# Residue replacements in an antibody Fv against a bacterial ABM domain-containing protein

The starting design was an antibody Fv of 221 residues, modelled against a bacterial ABM domain-containing protein.

Target sequence: MFARVITVHAQPGKIDEAATVYRDSIIPAAKNQKGFKDAMLLTDPVTGKGISVTLWETEADQKASEASGYVSQQLAKIVPLLAGPPVRESFVVSAKG

Starting design: VH: QVQLTESGPGLVAPSQSLSITCTVSGFDFTGSIFHWVRQPPGKGLEWLVVIWANGSTYYNSALKSRLSISKDNSKSQVFLKMNSLQTDDTAMYYCARRYYMDYWGQGTTLTVSS VL: DIELTQSPATLSVTPGDSVSLSCRASQSEGSFYHWYQQKSHESPRLLIKYTSTLESGIPSRFSGSGSGTDFTLSINSVETEDFGMYFCQQADFSSSTFGGGTKLEIK

Modelled complex:
């Protein structure tokens, strides 16, 4: 199992709007991707920091979602709300409860 | 009315520095992303640099050692500085807003000539 | 760094023709593609963002498509005001590259 972690920083007062977009548009689109397992968005409403964690069955499924342009399409939905560029990182899920 | 207006020295000698200003009005400056793009006479577009709302900056790797971008939120101005000018830095210099550059200024011409 | 190849370099057409302009990237993973028009003595104008989203105020005869490394700007029934330069852009959040451009000119 593999994870894509995307860290964002929303403009002042925009983190709740970003969370709404994640819930109503990004998660539904993610459920249609091959190998998608789960998603969560963590937010700090004081700083406007957000962390998206998406889980994927295989590394190949995760990489295919990037190569297809799916990730770019989802990020395009929130770019107007951001103060700085998203940072994307990939991980192996070594333990999960 | 969204407006971006570039202003600069026009003519500069080789080895000197360029300083140009983009003055902005008609939209939220502080929350916006700005780019500088240049176009040599009769040639294509060359992206130079972006500054994000939080002040994060990213440069064209070929020119990074000679470029700097900054902004002044209180004046709604974006600044480009380029050091060690050469004749092939002669171009029209544009500022543009947003990630996908939906508005561009009219540009300002820089000529580098002795 | 990413290279963008636009083809053809020049298209000579008659008003009313339909045309397609190609943009090919050396790599495309994690990138966005946008299209700009530049008429003689004017600043560039955004036509298409995110491969296929038409910018507000741009005529519906313009459309964009593509995936992977191959992207296309299509103009259905070219009008006289469409002649000029067309540039594709590949961008991520920390860098950007323009293609060399395609000149659309009257035959």
């Amino acid at each position: 199992m593999f994870a894509r972690v995307i860290t964002v920083h929303a403009q002042p007062g925009k983190i709740d709007e970003a969370a709404t977009v994640y819930r109503d548009s990004i998660i539904p689109a993610a459920k249609n991707q091959k190998g998608f397992k789960d998603a969560m968005l963590l937010t700090d409403p004081v700083t406007g920091k957000g962390i998206s964690v998406t889980l994927w069955e295989t590394e190949a499924d995760q990489k295919a979602s990037e190569a297809s342009g799916y990730v770019s399409q989802q990020l395009a939905k929130i770019v107007p709300l951001l103060a700085g560029p998203p940072v994307r990182e990939s991980f192996v899920v070594s333990a999960k409860g | 009315q969204v407006q971006l207006t570039e202003s600069g020295p026009g003519l500069v000698a080789p080895s000197q520095s360029l300083s140009i200003t983009c003055t902005v009005s008609g939209f939220d400056f502080t929350g916006s992303i700005f780019h500088w793009v240049r176009q040599p006479p009769g040639k294509g577009l060359e992206w130079l640099v972006v500054i994000w709302a939080n002040g994060s900056t990213y440069y064209n790797s070929a020119l990074k050692s000679r470029l700097s971008i900054s902004k002044d939120n209180s004046k709604s101005q974006v600044f480009l500085k380029m050091n060690s000018l050469q004749t092939d830095d002669t171009a029209m210099y544009y500022c543009a807003r947003r990630y996908y550059m939906d508005y561009w200024g009219q540009g300002t011409t820089l000529t580098v000539s002795s | 760094d990413i290279e963008l190849t636009q083809s053809p370099a020049t298209l000579s057409v008659t008003p009313g023709d339909s045309v397609s302009l190609s943009c090919r990237a050396s790599q495309s993973e994690g990138s966005f593609y946008h299209w700009y028009q530049q008429k003689s003595h004017e600043s560039p104008r955004l036509l298409i963002k995110y491969t296929s989203t038409l910018e507000s105020g741009i005529p519906s005869r313009f459309s964009g498509s593509g995936s992977g490394t191959d992207f296309t700007l299509s103009i259905n029934s070219v009008e006289t005001e469409d002649f000029g330069m067309y540039f594709c852009q590949q961008a991520d959040f920390s860098s950007s590259t323009f293609g060399g451009g395609t000149k659309l000119e009257i035959k």

All structures and binding outcomes here were computed, and none was checked by experiment. Numbering runs sequentially along each chain, without an antibody numbering scheme. Binder residues carry VH or VL, and unprefixed residues belong to the target.

VH sat mainly against the target's loops. In CDR-H2, VH A53 and VH N54 rested on A83 and formed backbone-to-backbone hydrogen bonds with it, while VH W52 covered G84 and P85 and VH Y58 lay against P85. VH G31 in CDR-H1 made a backbone hydrogen bond to Q11.

Along the target's helical surface, VL F32 in CDR-L1 met S72, VL Y50 in CDR-L2 met A76, and VH Y99 in CDR-H3 met V79. VL F93 in CDR-L3 bridged helix and loop, touching L75, V79, P85 and P86.

Each design was built on and compared with the reference, the best design up to that point, beginning with the starting Fv.

## Design 1

VL S31Q was predicted to match the reference. The serine had only grazed S72, and the longer glutamine did the same, apparently finding no new partner for its amide. The replacement was not kept.

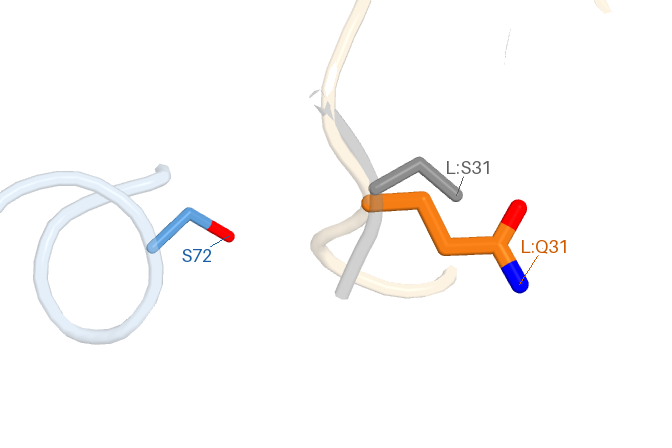
VL S31Q beside target S72, with the old side chain in gray, the new one in orange and the target in blue. Throughout, dashed lines are the polar contacts of just the one model drawn; the text follows the consensus of the predictions, so the two can differ.

## Design 2

VH N54K/VL E29D/VL F32Y was classed as strongly affinity-reducing in the model and was dropped. VH K54 preserved the packing and backbone bond at A83, and VL Y32 still lay on S72. VL D29 brushed R88, where the glutamate had held no stable contact. These small differences did not explain the loss, and no single replacement could be blamed.

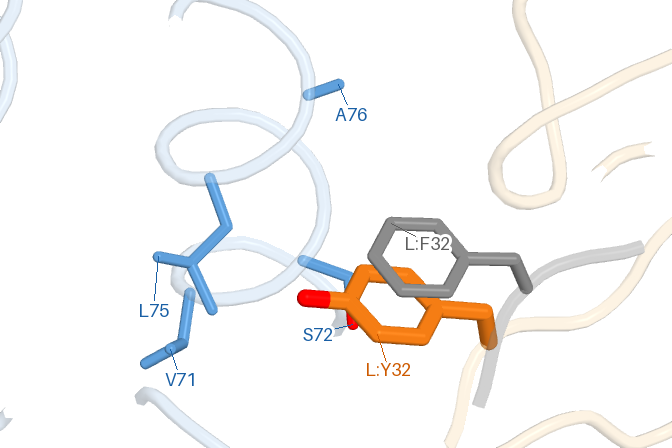
VL F32Y with target V71, S72, L75 and A76.

## Design 3

The computed effect of VL E29R/VL F32S was neutral for binding. VL position 29 stayed clear of the target despite the charge reversal. VL S32 only skimmed S72, which the phenyl ring had covered, and VH Y99 lost its contact with V79. The ring therefore seemed dispensable here, unless the arginine compensated in some unseen way. Neither replacement was kept.

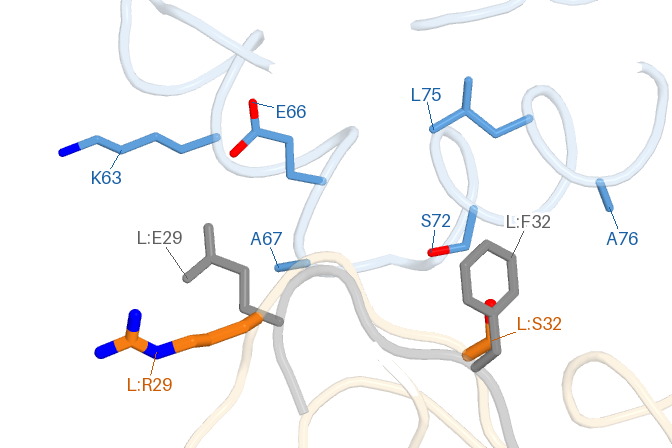
VL F32S and VL E29R with target K63, E66, A67, S72, L75 and A76.

## Design 4

VH W52L/VL S31N/VL F93N fell far below the reference in prediction and was discarded. No reliable binding arrangement emerged, so new contacts could not be assigned. The set removed both the indole over G84 and P85 and the phenyl ring between helix and loop. Losing that much nonpolar surface was a plausible cause, though the replacements were not separated.

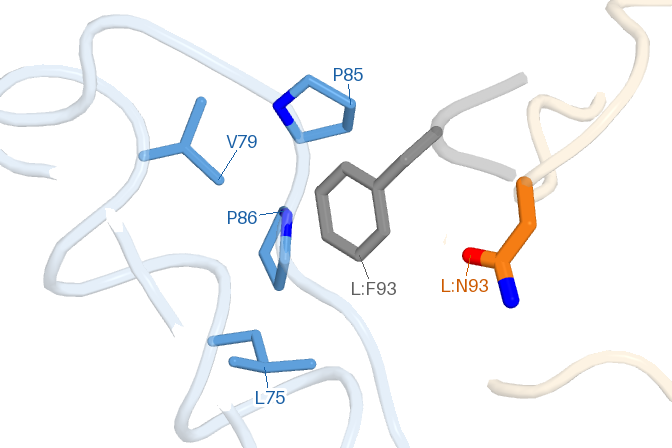
VL F93N, laid onto the reference pose, with target L75, V79, P85 and P86.

## Design 5

VH W52F/VL F32Y was predicted to be strongly affinity-reducing and was set aside. The model could not place this Fv with confidence. Phenylalanine offers less flat surface than tryptophan and may have covered G84 and P85 poorly. However, VL F32Y, which added a hydroxyl to the ring at S72, had also been in design 2 and remained a suspect.

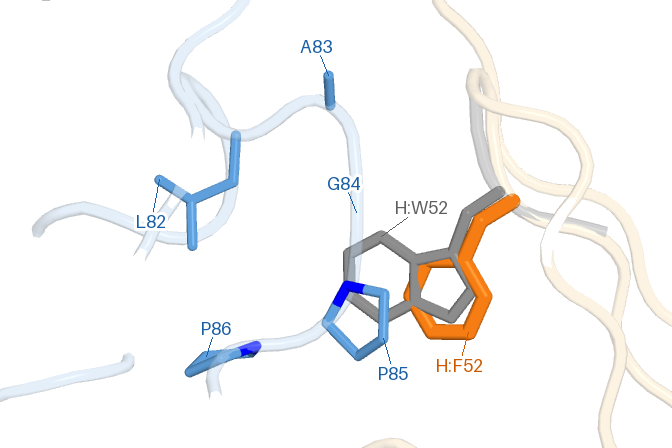
VH W52F with target L82, A83, G84, P85 and P86.

## Design 6

VH G31Y/VH A53F/VH N54F had an unfavorable effect on modelled binding and was not kept. All the new rings found partners: VH Y31 lay on P12, VH F53 on P12 and A83, and VH F54 on H9 and A83. However, the backbone hydrogen bond to Q11 disappeared, as did the one from VH position 54 to A83. The added packing may have been too little to repay those bonds.

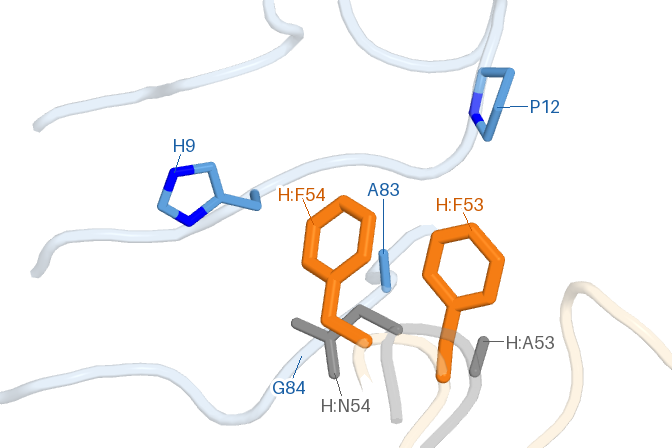
VH A53F and VH N54F with target H9, P12, A83 and G84.

## Design 7

VL F93L was predicted to underperform the reference and was dropped. Phenylalanine had reached L75, V79, P85 and P86, whereas leucine held only P86. VL F32 picked up L75, without making up the difference. Since leucine is also hydrophobic, the site appeared to need the reach and flat face of the ring as well.

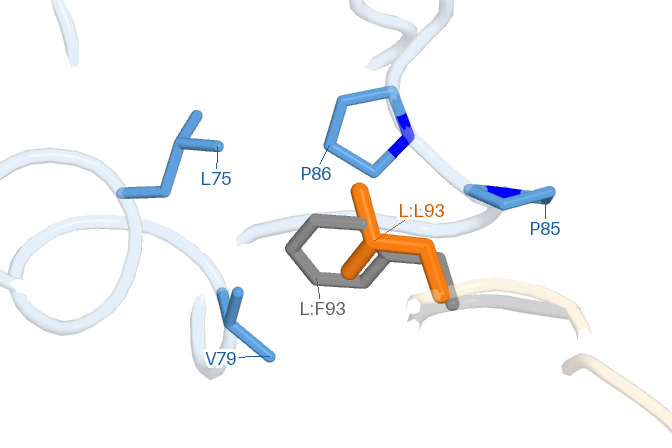
VL F93L with target L75, V79, P85 and P86.

## Design 8

The model classed VH Y58P/VL F93S as strongly affinity-reducing, and it was discarded. It yielded no dependable pose. Both rings next to P85 were gone. Serine was probably too small and polar for the patch VL F93 had filled, and proline may have distorted the VH backbone, but their shares were unresolved.

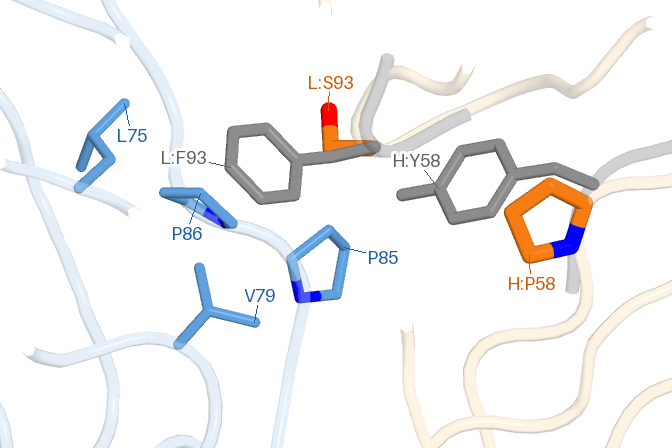
VL F93S and VH Y58P with target L75, V79, P85 and P86.

## Design 9

VL E55H was neutral for predicted binding. Neither glutamate nor histidine held a lasting target contact from this CDR-L2 position, so removing the negative charge presumably mattered little. The reference stayed as it was.

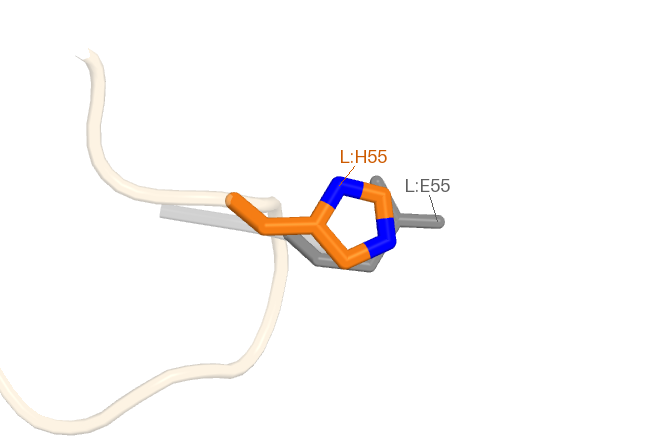
VL E55H, with no target residue near enough to be drawn.

## Design 10

VH W52M/VL F93L ranked far below the reference in the model and was not kept. VL F93L alone had cost less and retained a defined interface, whereas this pair could not be placed reliably. The comparison implicated VH W52M, at least alongside the leucine. A flexible methionine probably could not stand in for a rigid indole lying over G84 and P85.

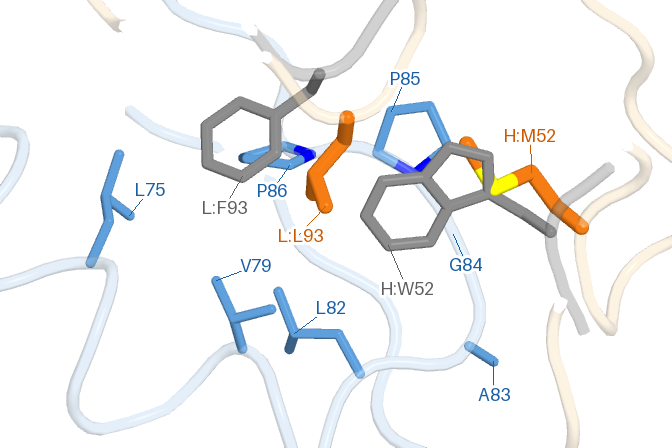
VL F93L and VH W52M with target L75, V79 and the loop from L82 to P86.

## Design 11

VL F93N was computed to be strongly affinity-reducing and was dropped. This replacement alone left the Fv without a credible pose. A short polar amide seemed poorly suited to the nonpolar surface of L75, V79, P85 and P86. It was also enough to account for design 4, which therefore said little about VH W52L.

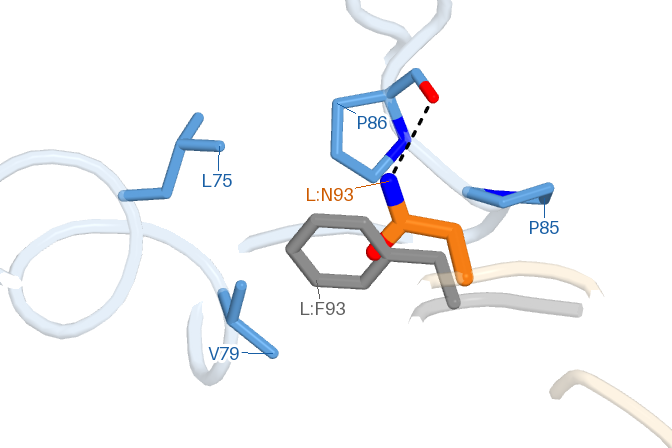
VL F93N with target L75, V79, P85 and P86.

## Design 12

The predicted effect of VH G31N was favorable for binding, and this design became the reference. Asparagine preserved the backbone hydrogen bond to Q11 and also packed against that residue, which glycine, lacking a side chain, had not done. The gain plausibly came from adding contact while leaving the bond intact. In this model, VL G30 and VL S31 also made backbone hydrogen bonds to S72.

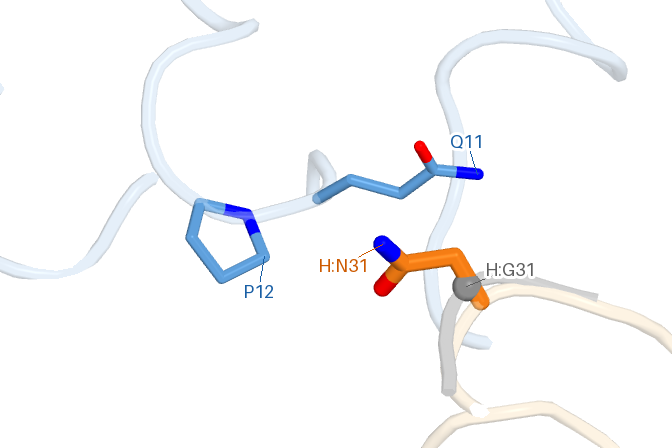
VH G31N with target Q11 and P12.

## Design 13

VL S31T was predicted to perform on a par with the new reference. Threonine made the same backbone hydrogen bond to S72 as serine, and its extra methyl group added no contact. The replacement was not adopted at this step.

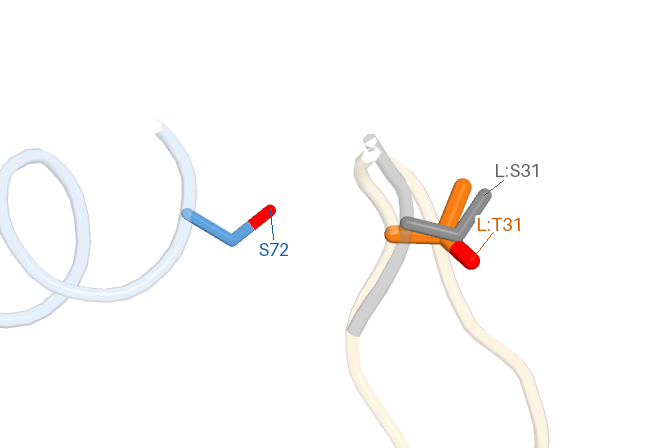
VL S31T with target S72.

## Design 14

VH Y58L/VL G30L/VL S31T was classed as affinity-enhancing in the model, and all three replacements were carried forward. VL L30 gave up the glycine's backbone bond to S72 but packed against V71 and R88, while VL T31 kept its own bond to S72. VH L58 no longer held P85 as the tyrosine had.

The neighbors shifted too. VH S56 settled on P85 as VL F93 left it, VH W52 reached A83, and VL F32 reached L75. VL S31T had been neutral alone, which pointed to the leucines. New nonpolar contact at VL L30 was an attractive explanation, but neither leucine was tested separately.

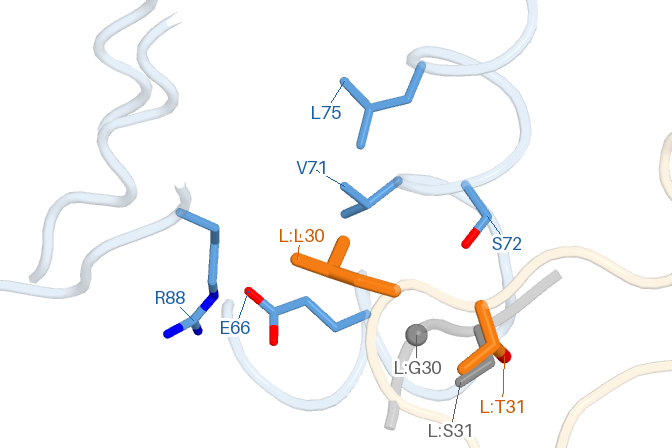
VL G30L and VL S31T with target E66, V71, S72, L75 and R88.

## Design 15

VL T31W/VL Y50F had a neutral effect on computed binding and was not kept. VL W31 retained the backbone bond to S72 and extended to L75 and R88, but VL F93 lost L75, so the new packing may have been largely an exchange. VL F50 rested on A76 as tyrosine had, suggesting that this contact did not need the hydroxyl.

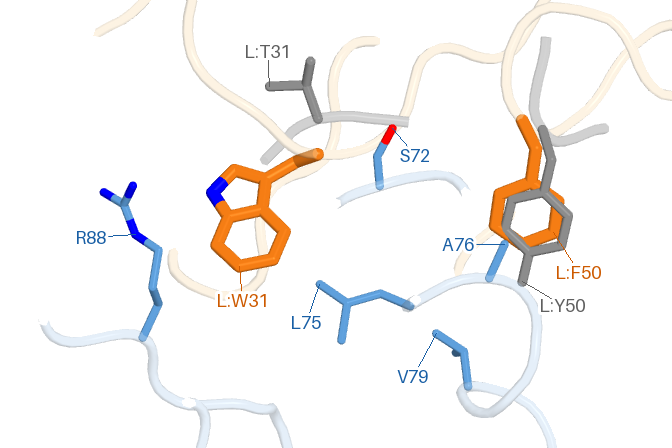
VL T31W and VL Y50F with target S72, L75, A76, V79 and R88.

## Design 16

VH N54W was predicted to underperform the reference by a wide margin and was discarded. Tryptophan kept the packing and backbone bond at A83 and added H9, while VL F93 regained P85. The contacts thus gave no reason for the loss. Lysine and phenylalanine here had also appeared in poorer designs, so this part of CDR-H2 may have needed asparagine's small size or backbone preferences.

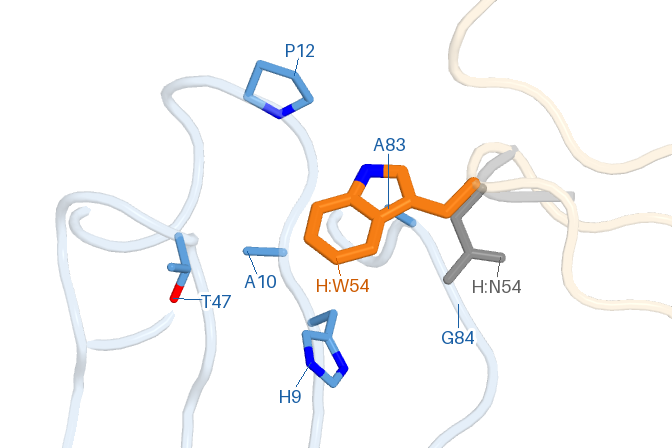
VH N54W with target H9, A10, P12, T47, A83 and G84.

## Design 17

VH S56T/VH Y99F was predicted to be affinity-enhancing and became the reference. VH T56 stayed on P85, VH F99 stayed on V79, and VL F93 recovered P85. Adding a methyl group and removing a hydroxyl made both side chains less polar, which may have suited their proline and valine partners. Their separate contributions were unknown.

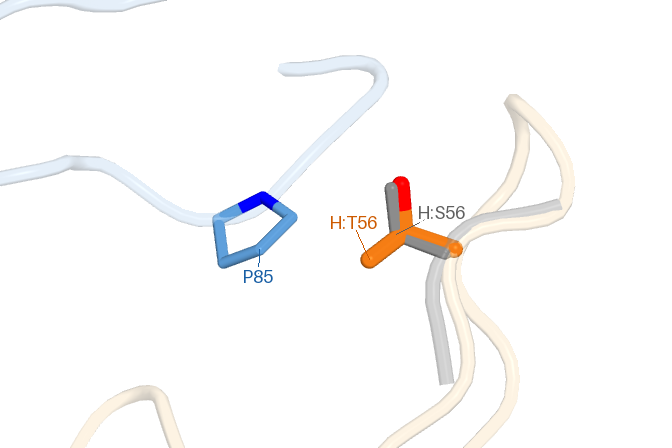
VH S56T with target P85.

## Design 18

VH N31Y/VL L30Y/VL F32R was strongly unfavorable for modelled binding and was dropped. VH Y31 kept the bond and packing at Q11 and added P12. VL Y30 touched E66, V71 and R88, as leucine did in the current reference. VL R32 held S72 but lost the phenyl ring's contact with A76.

Elsewhere, VH W52 lost A83 and VH F99 lost V79. The larger or charged side chains may have nudged the Fv off its nonpolar contacts, though none could be singled out.

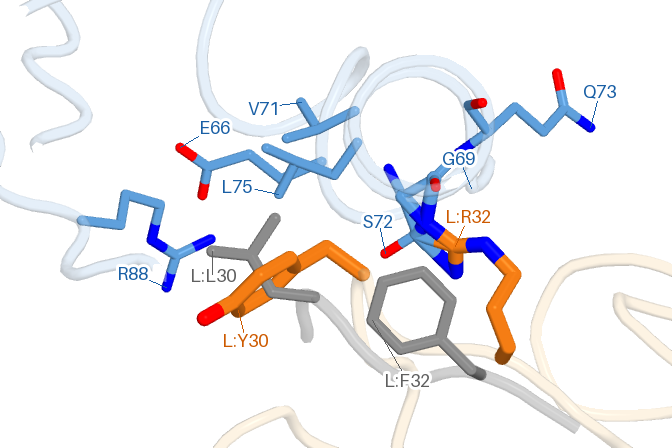
VL L30Y and VL F32R with target E66, G69, V71, S72, Q73, L75 and R88.

## The final design

Design 17 was the best overall, with a confidently modelled interface and predicted binding far better than the start. It carried VH G31N/S56T/Y58L/Y99F and VL G30L/S31T. In its model, the unchanged VL E29 formed a salt bridge with R88, while also lying near the like-charged E66.

Final design: VH: QVQLTESGPGLVAPSQSLSITCTVSGFDFTNSIFHWVRQPPGKGLEWLVVIWANGTTLYNSALKSRLSISKDNSKSQVFLKMNSLQTDDTAMYYCARRFYMDYWGQGTTLTVSS VL: DIELTQSPATLSVTPGDSVSLSCRASQSELTFYHWYQQKSHESPRLLIKYTSTLESGIPSRFSGSGSGTDFTLSINSVETEDFGMYFCQQADFSSSTFGGGTKLEIK

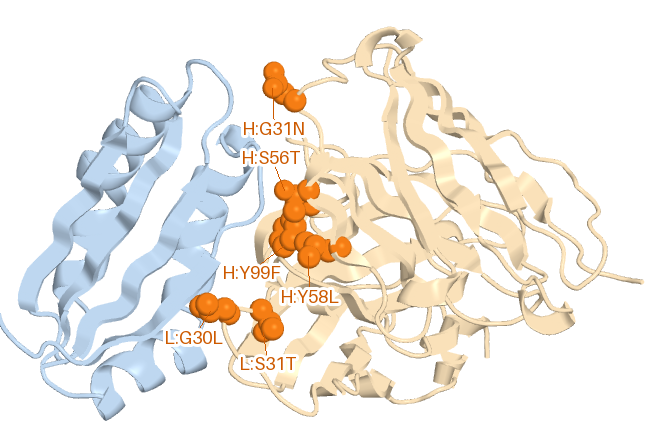
The whole final complex, with the target in pale blue, the binder in pale orange and the side chains that differ from the start as orange spheres.

## What the predictions favored for this target

The predictions favored aromatic cover on the target's nonpolar patch. The clearest case was phenylalanine at VL 93, spanning L75, V79, P85 and P86, where leucine fared worse and asparagine far worse. Tryptophan at VH 52 over A83, G84 and P85 also appeared important, although it was never replaced alone.

At the loops, the predictions favored compact side chains with backbone hydrogen bonds intact: VH A53 and VH N54 at A83, and VH N31 at Q11. Around the central patch they favored modest nonpolar additions, with VL L30 on V71 and R88, VH T56 on P85 and VH F99 on V79, though these arrived in combinations. VL 31 tolerated varied side chains, and VL E55H made no appreciable difference.

The changes to avoid, by these predictions, were smaller or polar residues at VL 93, loss of VH W52, and bulk at VH 54. Designs with tyrosine at VH 31, or tyrosine or arginine at VL 32, also fared poorly, always alongside other replacements. Large rings added at the edge often touched more of the target, yet no design that introduced one improved predicted binding.